# Mutational analysis of a nanobody designed against a BppU N-terminal domain-containing protein

The target is a BppU N-terminal domain-containing protein from *Defluviimonas*.

Target sequence: MQFEIKQGEDLVIDFTRRDAAGVPVDISGDTITSKVAMRDFSGDLTTAKVNAAAGQGRLTASAAETATWPAATLEADVKFDGGAGQVRKSKTFRIKVTKGPTP

Starting nanobody, numbered sequentially along the chain: QVKLEESGGGLVQAGRSLRLSCAASEHLSDIFAMGWFRQAPGKERESVAVILILSGMTSYADSVKGRFTISRDNAKKTLYLQMNSLKPEDTAVYYCAAIPSLWTDDVSWGQGTQVTVSS

Here is the predicted structure of the unmutated complex.
Amino acid sequence: MQFEIKQGEDLVIDFTRRDAAGVPVDISGDTITSKVAMRDFSGDLTTAKVNAAAGQGRLTASAAETATWPAATLEADVKFDGGAGQVRKSKTFRIKVTKGPTP
Amino acid sequence: QVKLEESGGGLVQAGRSLRLSCAASEHLSDIFAMGWFRQAPGKERESVAVILILSGMTSYADSVKGRFTISRDNAKKTLYLQMNSLKPEDTAVYYCAAIPSLWTDDVSWGQGTQVTVSS
Repeated sequence: MQFEIKQGEDLVIDFTRRDAAGVPVDISGDTITSKVAMRDFSGDLTTAKVNAAAGQGRLTASAAETATWPAATLEADVKFDGGAGQVRKSKTFRIKVTKGPTP
Repeated sequence: QVKLEESGGGLVQAGRSLRLSCAASEHLSDIFAMGWFRQAPGKERESVAVILILSGMTSYADSVKGRFTISRDNAKKTLYLQMNSLKPEDTAVYYCAAIPSLWTDDVSWGQGTQVTVSS
């Protein structure tokens, strides 16, 4: 799946972490990080726990941040670090960034 | 697995409107993303509109921006595509799709509904 934004738009992605059976997983004890990347570019998505006991979190990038992103298809994932032996990552997803006429 | 059922397709004159519906077997808040895709004869399936269910962010193909609107009704477990100012180029089978989470590659597809736009 690919989601498209223009440079300079705010990005808000809400998610629920789930196990293989689709059941929400408590993320209260995790350190959550997320990056967007392509060849020769890497950026961070800001992470937040919205309802951590229910596995709910949020990734954001401000309009100012996305204005600096290359106009390209970026890859992203989310890392959940629960300590020793408990590091998990989401599937990689894609964000297509386009340049509009308005800066 | 989310089951999806499209409805609302049909034959319509250019310049007119249609609204497609996609009924889901689960609460939409349990789904990460949903969207509408279309496939014209002899062409590959293309994305039309996508919504991130929890945040409400949407994206559209350039060819439909300003004419089509994706929306949802959580109480009815239904995704919508409002298609205004239809053109013959919009003729295709339209599919509803759902991605339940970032933890699976599984995409659930509906059976499709035919939209035919006559000039």

None of these binders has been made or assayed, so all structures and binding effects are computed predictions.

## Trial 1: Ala33→Pro and Leu102→Gln

The binder's Ala33 (CDR1) grazes target Met1, while Leu102 (CDR3) rests against target Phe93 and forms a backbone-to-backbone hydrogen bond with target Lys91. Mutating both is predicted to destabilize the complex severely. No reliable binding mode emerges. Proline may distort the backbone, or glutamine may suit the aromatic neighbor poorly.

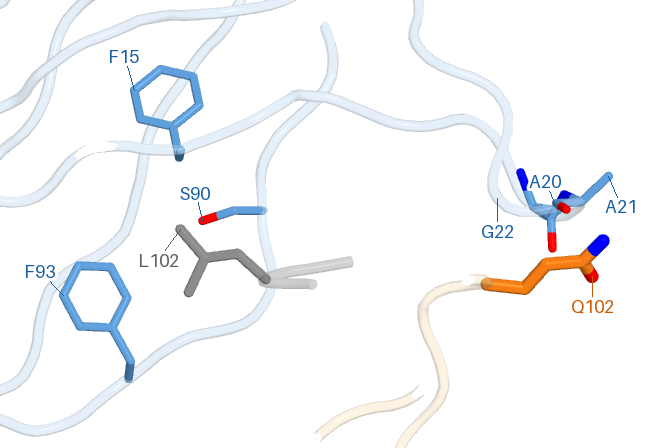
Leu102→Gln near target Phe15 and Phe93, overlaid on the parent's pose, with the old side chain gray, the new one orange and target residues blue. These views use one predicted model apiece and draw its polar contacts as dashes; the description keeps to bonds found in a majority of the models.

## Trial 2: Asp30→Tyr and Trp103→Asp

In the binder, Asp30 (CDR1) forms a salt bridge with target Arg18, and Trp103 (CDR3) lies against target Arg17, Phe80 and Ser90. The variant scores far below the starting design, which remains the parent sequence. Its placement is uncertain; losing an ion pair and a broad aromatic surface together may be too costly.

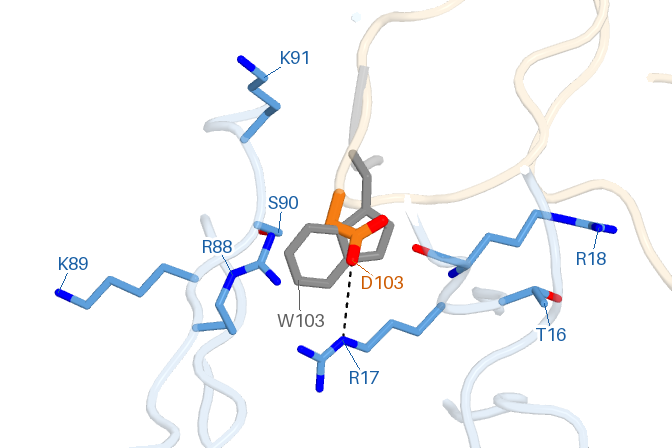
Trp103→Asp beside target Arg17, Arg18 and Ser90.

## Trial 3: Ser55→Arg

The binder's Ser55 (CDR2) touches target Val12 and hydrogen-bonds to its backbone. With arginine here, the predicted effect is negative. The variant cannot be positioned with confidence, perhaps because a long, charged side chain cannot reproduce the close approach of serine's hydroxyl to the target strand.

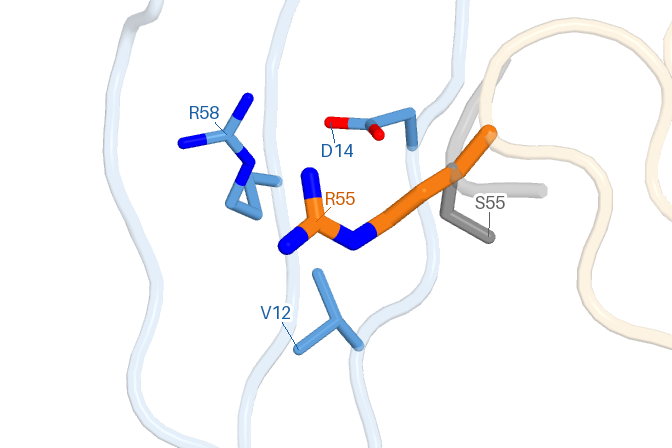
Ser55→Arg near target Val12, Asp14 and Arg58.

## Trial 4: Val107→Glu

The binder's Val107 (CDR3) has no persistent contact with the target. Glutamate is predicted to stabilize the complex, and this variant becomes the parent sequence. Glu107 reaches target Met1 and hydrogen-bonds to its backbone, plausibly because a carboxylate complements the amino terminus. A like-charge approach between binder Asp62 and target Glu4 also disappears.

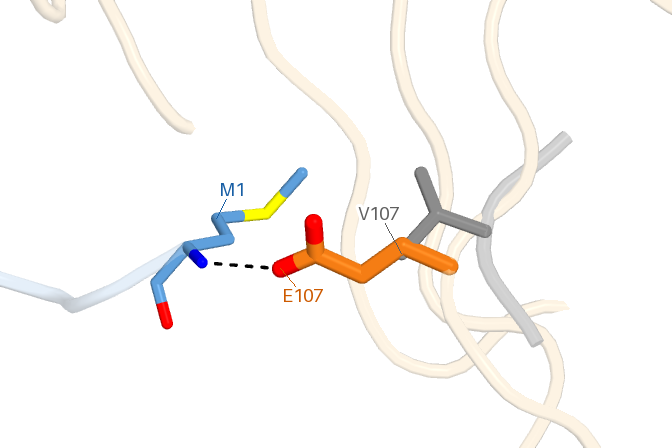
Val107→Glu next to target Met1.

## Trial 5: Glu107→Thr

This mutation replaces the binder glutamate that touches and hydrogen-bonds to target Met1. The variant scores below the parent sequence. Thr107 makes no lasting contact, and binder Asp62 is again close to target Glu4. Like valine, threonine probably lacks the reach and charge to engage the terminus.

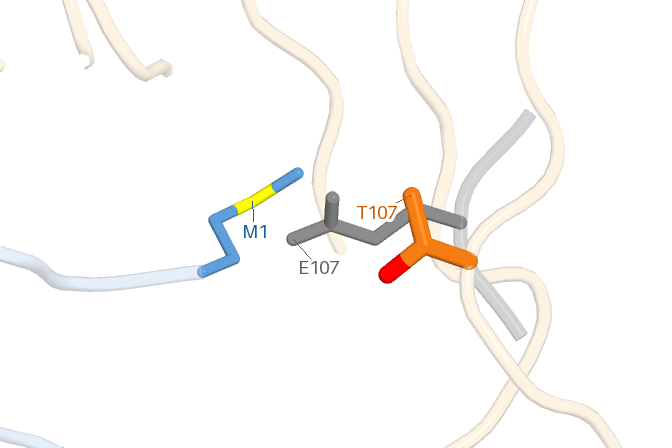
Glu107→Thr next to target Met1.

## Trial 6: Ile99→Tyr and Leu102→Lys

Both sites lie in the binder's CDR3, where Ile99 contacts target Met1 and Leu102 contacts target Lys91 and Phe93. The pair is predicted to be very harmful. No dependable pose is obtained. As in trial 1, Leu102 gives way to a polar residue, hinting that the site favors a nonpolar one, although tyrosine's bulk could also be responsible.

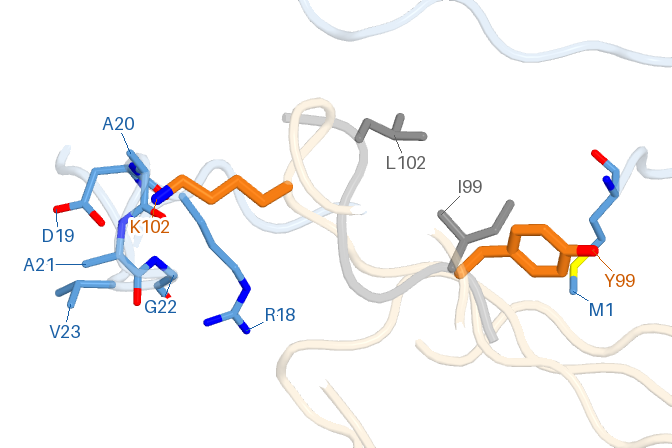
Ile99→Tyr and Leu102→Lys near target Met1, Arg18 and Asp19, overlaid on the parent's pose.

## Trial 7: Leu54→Gly and Ile99→Glu

The binder's Leu54 (CDR2) lies over target Asp14 and Phe15, and Ile99 sits against target Met1. The predicted effect is positive, and both mutations are carried forward. Gly54 only brushes target Asp14, while Glu99 forms a salt bridge with target Lys91, which binder Asp106 releases. Binder Trp103 trades target Phe15 for Lys89, and binder Leu52 leaves target Ile13. The new ion pair may explain the gain, but so might the flexibility of glycine.

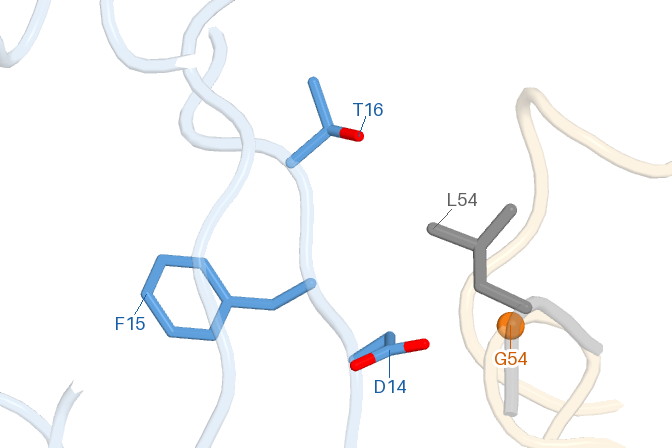
Leu54→Gly beside target Asp14, Phe15 and Thr16.

## Trial 8: Val50→Phe and Thr58→Val

In the binder's CDR2, Val50 meets target Met1 and Phe3, and Thr58 skims that same phenylalanine. Together the mutations are predicted to destabilize the complex. Phe50 retains valine's partners and adds target Gln2, while Val58 stays peripheral. These contacts do not explain the decline.

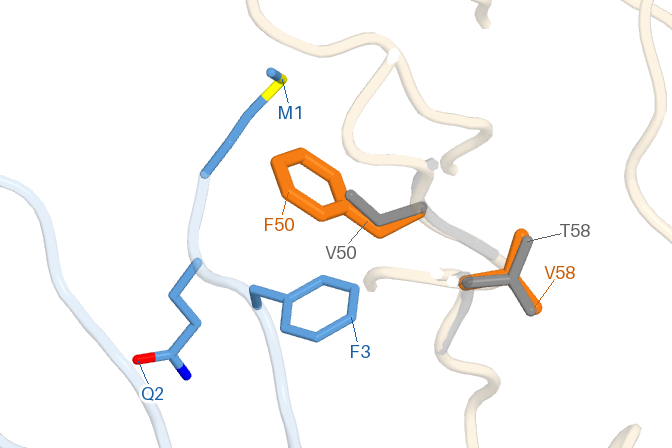
Val50→Phe and Thr58→Val near target Met1, Gln2 and Phe3.

## Trial 9: Asp30→Tyr and Val50→Ala

The binder's Asp30 pairs with target Arg18, and Val50 touches target Met1 and Phe3. This variant scores well below the parent sequence. Tyr30 lies against target Arg18 with a backbone hydrogen bond but no salt bridge, and Ala50 keeps only target Phe3. A new salt bridge from binder Asp105 to target Lys91 does not compensate. Either the lost charge or the thinner nonpolar packing could be at fault.

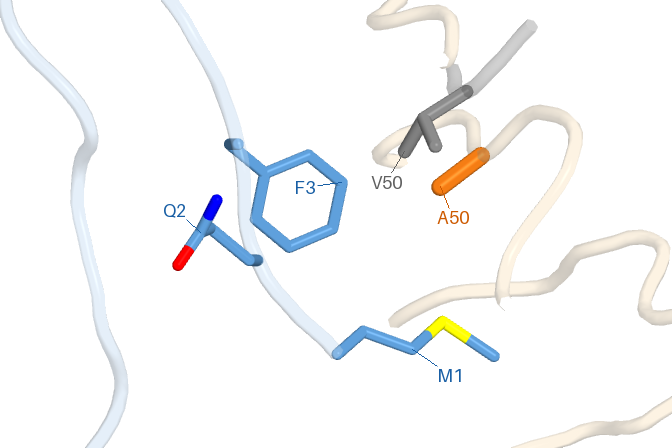
Val50→Ala near target Met1, Gln2 and Phe3.

## Trial 10: Leu52→Tyr

The binder's Leu52 (CDR2) rests against target Phe3. Tyrosine in its place is predicted to be harmful. The ring keeps that contact and also reaches target Ile13, so lost packing is not the cause. A rigid, bulkier side chain may fit this nonpolar patch less comfortably.

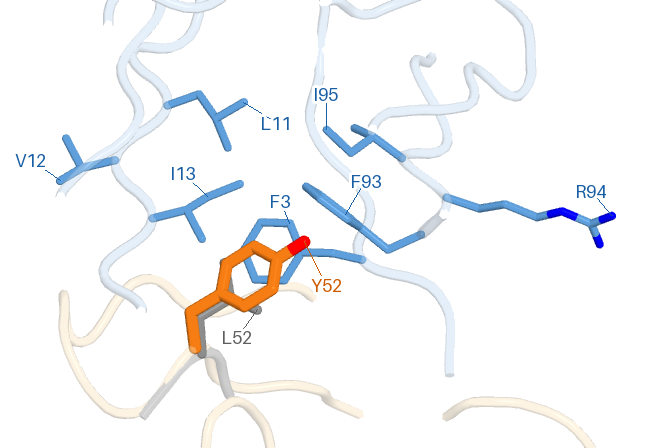
Leu52→Tyr among target Phe3, Leu11, Ile13 and Phe93.

## Trial 11: Glu99→Asp and Trp103→Gln

The binder's Glu99 is paired with target Lys91, while Trp103 spans target Arg17, Phe80, Lys89 and Ser90. The variant scores above the parent sequence and replaces it. Asp99 preserves the salt bridge and also touches target Met1. Gln103 lies along target Arg17 and Arg18, hydrogen-bonding to the latter's backbone, and binder Leu102 gains target Phe15. CDR3 may fit more closely with these smaller residues, though neither mutation is tested alone.

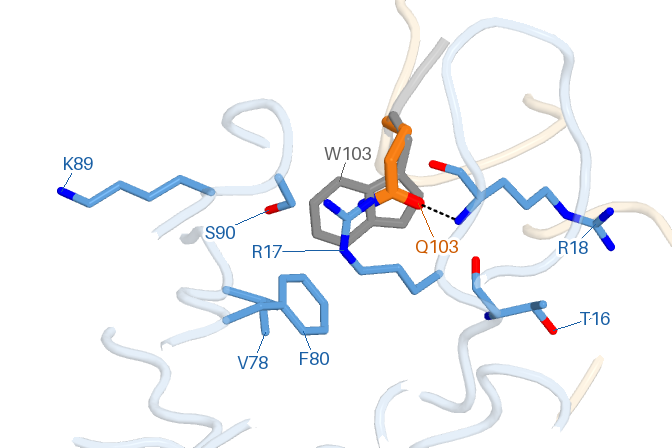
Trp103→Gln near target Arg17, Arg18 and Phe80.

## Trial 12: Ser59→Gly

The binder's Ser59 (CDR2) contacts target Phe3 and Glu4 and hydrogen-bonds to the Glu4 backbone. For glycine, the predicted effect is strongly negative. Gly59 only grazes target Gln2 and Glu4. Binder Thr58 now bonds to the target Glu4 backbone and binder Asp62 pairs with target Lys96, but binder Met57 exchanges target Val12 for Ile5. The rearrangement suggests that serine holds CDR2 in register with the target strand.

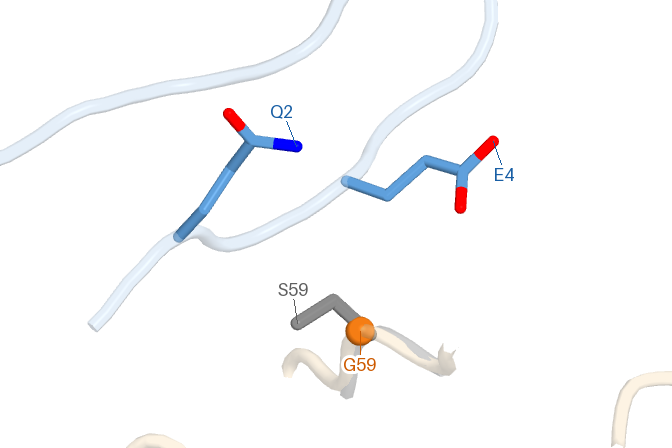
Ser59→Gly near target Gln2 and Glu4, with the old binder overlaid on the new pose.

## Trial 13: Phe32→Val and Ser55→Leu

The binder's Phe32 (CDR1) nestles against target Ile13 and Phe15, and Ser55 bonds to the backbone of target Val12. A large destabilization of the complex is predicted. No trustworthy pose results. Valine probably covers less of the nonpolar patch, and leucine has no hydroxyl to offer the strand.

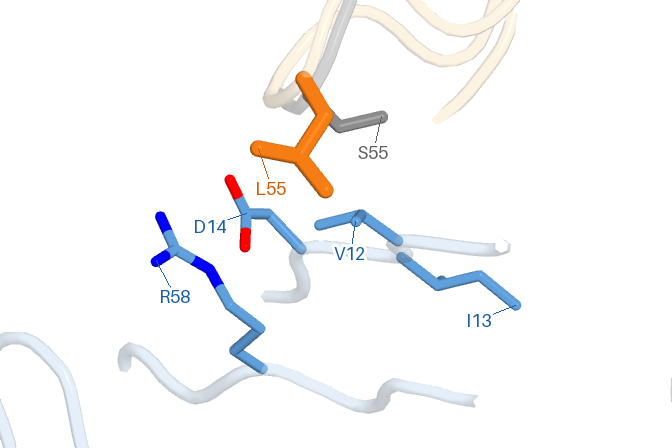
Ser55→Leu near target Val12, Ile13 and Asp14, overlaid on the parent's pose.

## Trial 14: Gly35→Leu and Glu107→Lys

Both binder residues lie near target Met1: Gly35 (CDR1) makes glancing contact, and Glu107 hydrogen-bonds to its backbone. The mutations are predicted to be harmful. Leu35 finds no steady partner and Lys107 loses the bond. Target Met1 also slips away from binder Phe37, Val50 and Asp99, though it gains binder Phe32. Lysine may repel the amino terminus, consistent with the preference for glutamate in trials 4 and 5, but leucine could contribute.

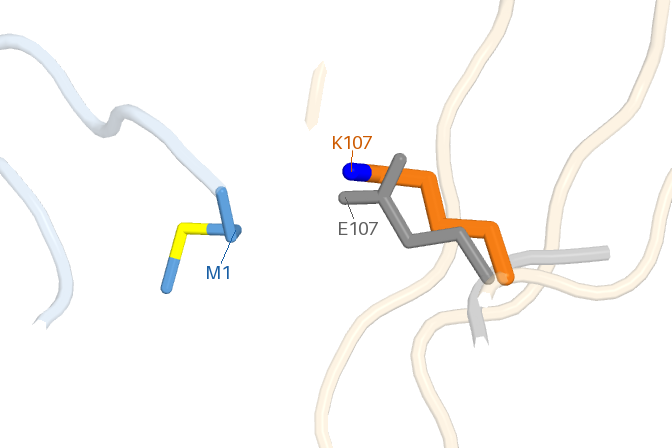
Glu107→Lys next to target Met1.

## Trial 15: Ala33→Ser and Ser55→Tyr

The binder's Ala33 lightly touches target Met1, and Ser55 is hydrogen-bonded to target Val12. The resulting design scores far below the parent sequence. Ser33 behaves much like alanine, whereas Tyr55 touches target Val12 without the bond. The pose shifts, and binder Gln103 loses its bond to target Arg18. Together with the arginine and leucine variants, this suggests that position 55 favors a small hydrogen-bonding residue.

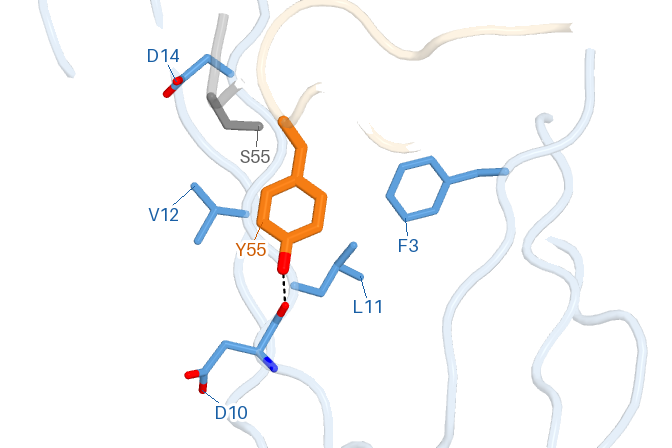
Ser55→Tyr near target Leu11, Val12 and Asp14.

## Trial 16: Phe32→Glu and Thr58→Ile

Binder Phe32 covers target Ile13 and Phe15, while Thr58 sits at the edge of target Phe3. The predicted effect is sharply negative. The binding mode is left unresolved. Placing a charge against nonpolar residues is a plausible cause, although the isoleucine's share is unknown.

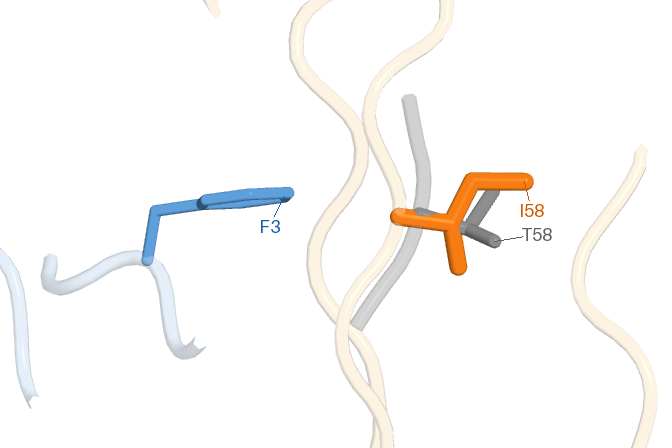
Thr58→Ile near target Phe3, overlaid on the parent's pose.

## Trial 17: Asp99→Asn and Thr104→Ser

The binder's Asp99 touches target Met1 and forms a salt bridge with target Lys91, to which Thr104 (CDR3) makes a backbone hydrogen bond. These conservative mutations are predicted to destabilize the complex greatly. The salt bridge and that hydrogen bond both vanish, as does a backbone bond from binder Ser101 to the same lysine. The negative charge may hold the lysine where the loop can engage it, though Ser104 could also loosen the loop.

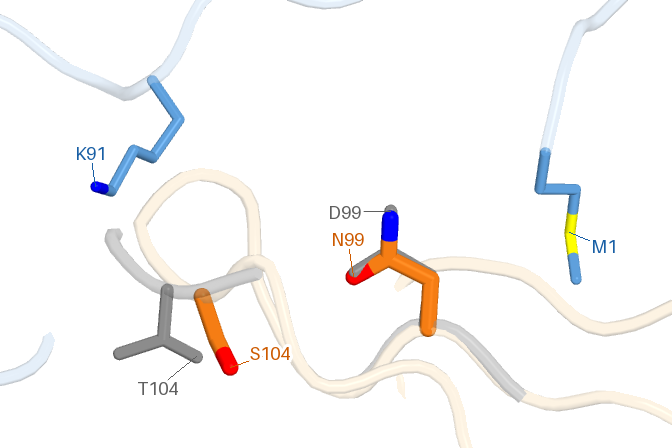
Asp99→Asn and Thr104→Ser near target Met1 and Lys91.

## Trial 18: Met57→Tyr

The binder's Met57 (CDR2) fits among target Phe3, Leu11 and Val12. Tyrosine is predicted to be highly harmful. It keeps target Leu11 but exchanges the others for Ile5. Binder Ser55 loses its packing against target Val12 while gaining a backbone bond to Asp14, and binder Ser59 leaves target Phe3. Flexible methionine probably follows this surface in a way that a ring cannot.

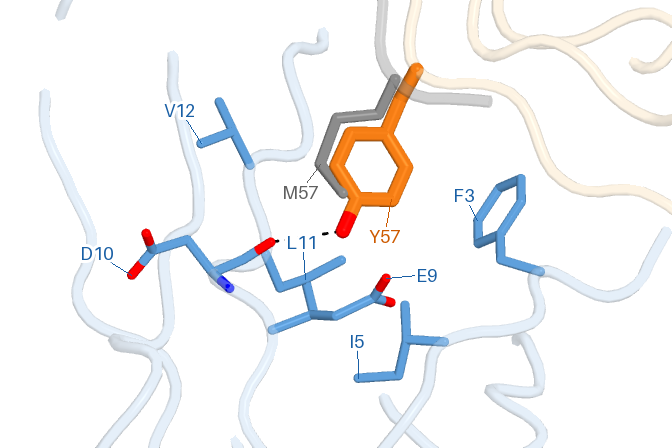
Met57→Tyr among target Phe3, Ile5, Leu11 and Val12.

## Trial 19: Leu52→Trp and Thr104→Glu

Binder Leu52 contacts target Phe3, and Thr104 makes a backbone hydrogen bond with target Lys91. The variant scores far below the parent sequence. Trp52 spreads across target Phe3, Leu11, Ile13 and Phe93, and Glu104 retains the bond, so the contacts offer no clear explanation. Crowding at position 52 would agree with trial 10, but the glutamate cannot be ruled out.

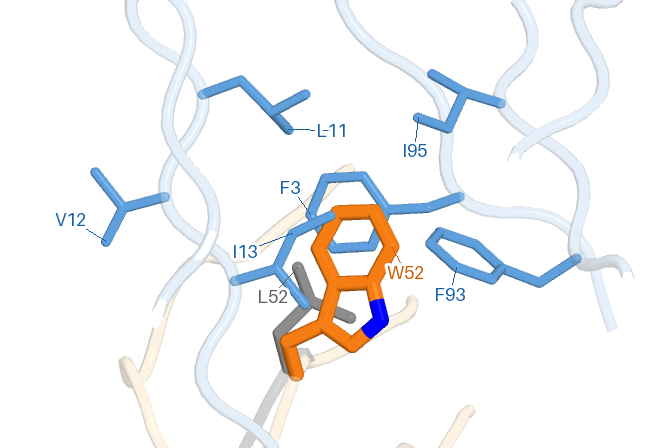
Leu52→Trp among target Phe3, Leu11, Ile13 and Phe93.

## Final design and target preferences

The best design comes from trial 11 and differs from the start by Leu54→Gly, Ile99→Asp, Trp103→Gln and Val107→Glu. It scores far above the starting nanobody, and its interface is predicted with confidence.

Final sequence: QVKLEESGGGLVQAGRSLRLSCAASEHLSDIFAMGWFRQAPGKERESVAVILIGSGMTSYADSVKGRFTISRDNAKKTLYLQMNSLKPEDTAVYYCAADPSLQTDDESWGQGTQVTVSS

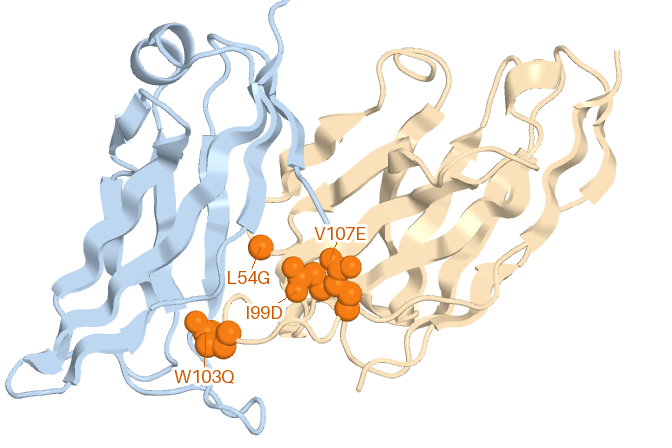
The final complex, with the target pale blue, the binder pale orange and side chains that differ from the start as orange spheres.

The predictions favor fitted nonpolar side chains over the target's hydrophobic face. Binder Phe32 covers target Ile13 and Phe15, and binder Leu102 meets target Phe15 and Phe93. Binder Val50, Leu52 and Met57 surround target Phe3, while framework Phe37 supports target Met1. Along the target strands, serines at binder positions 55 and 59 supply hydrogen bonds to the backbones of Val12 and Glu4.

In CDR3, the favored pattern is an acidic residue at 99 for target Lys91, backed by main-chain bonds from binder residues 101, 102 and 104, and glutamate at 107 for the target's amino terminus. Glutamine at 103 suits target Arg17 and Arg18, and glycine is accommodated at 54, although both arrive alongside other mutations.

The predictions argue against aromatic bulk at binder positions 52 and 57, large residues at 55, glycine at 59, and short side chains at 107. More tentatively, since the evidence comes from paired mutations, they disfavor resizing Val50, replacing Phe32, making Leu102 polar, neutralizing Asp99 or placing a positive charge at 107. Throughout, they favor preserving the backbone hydrogen bonds and the target Lys91 salt bridge over simply covering more surface.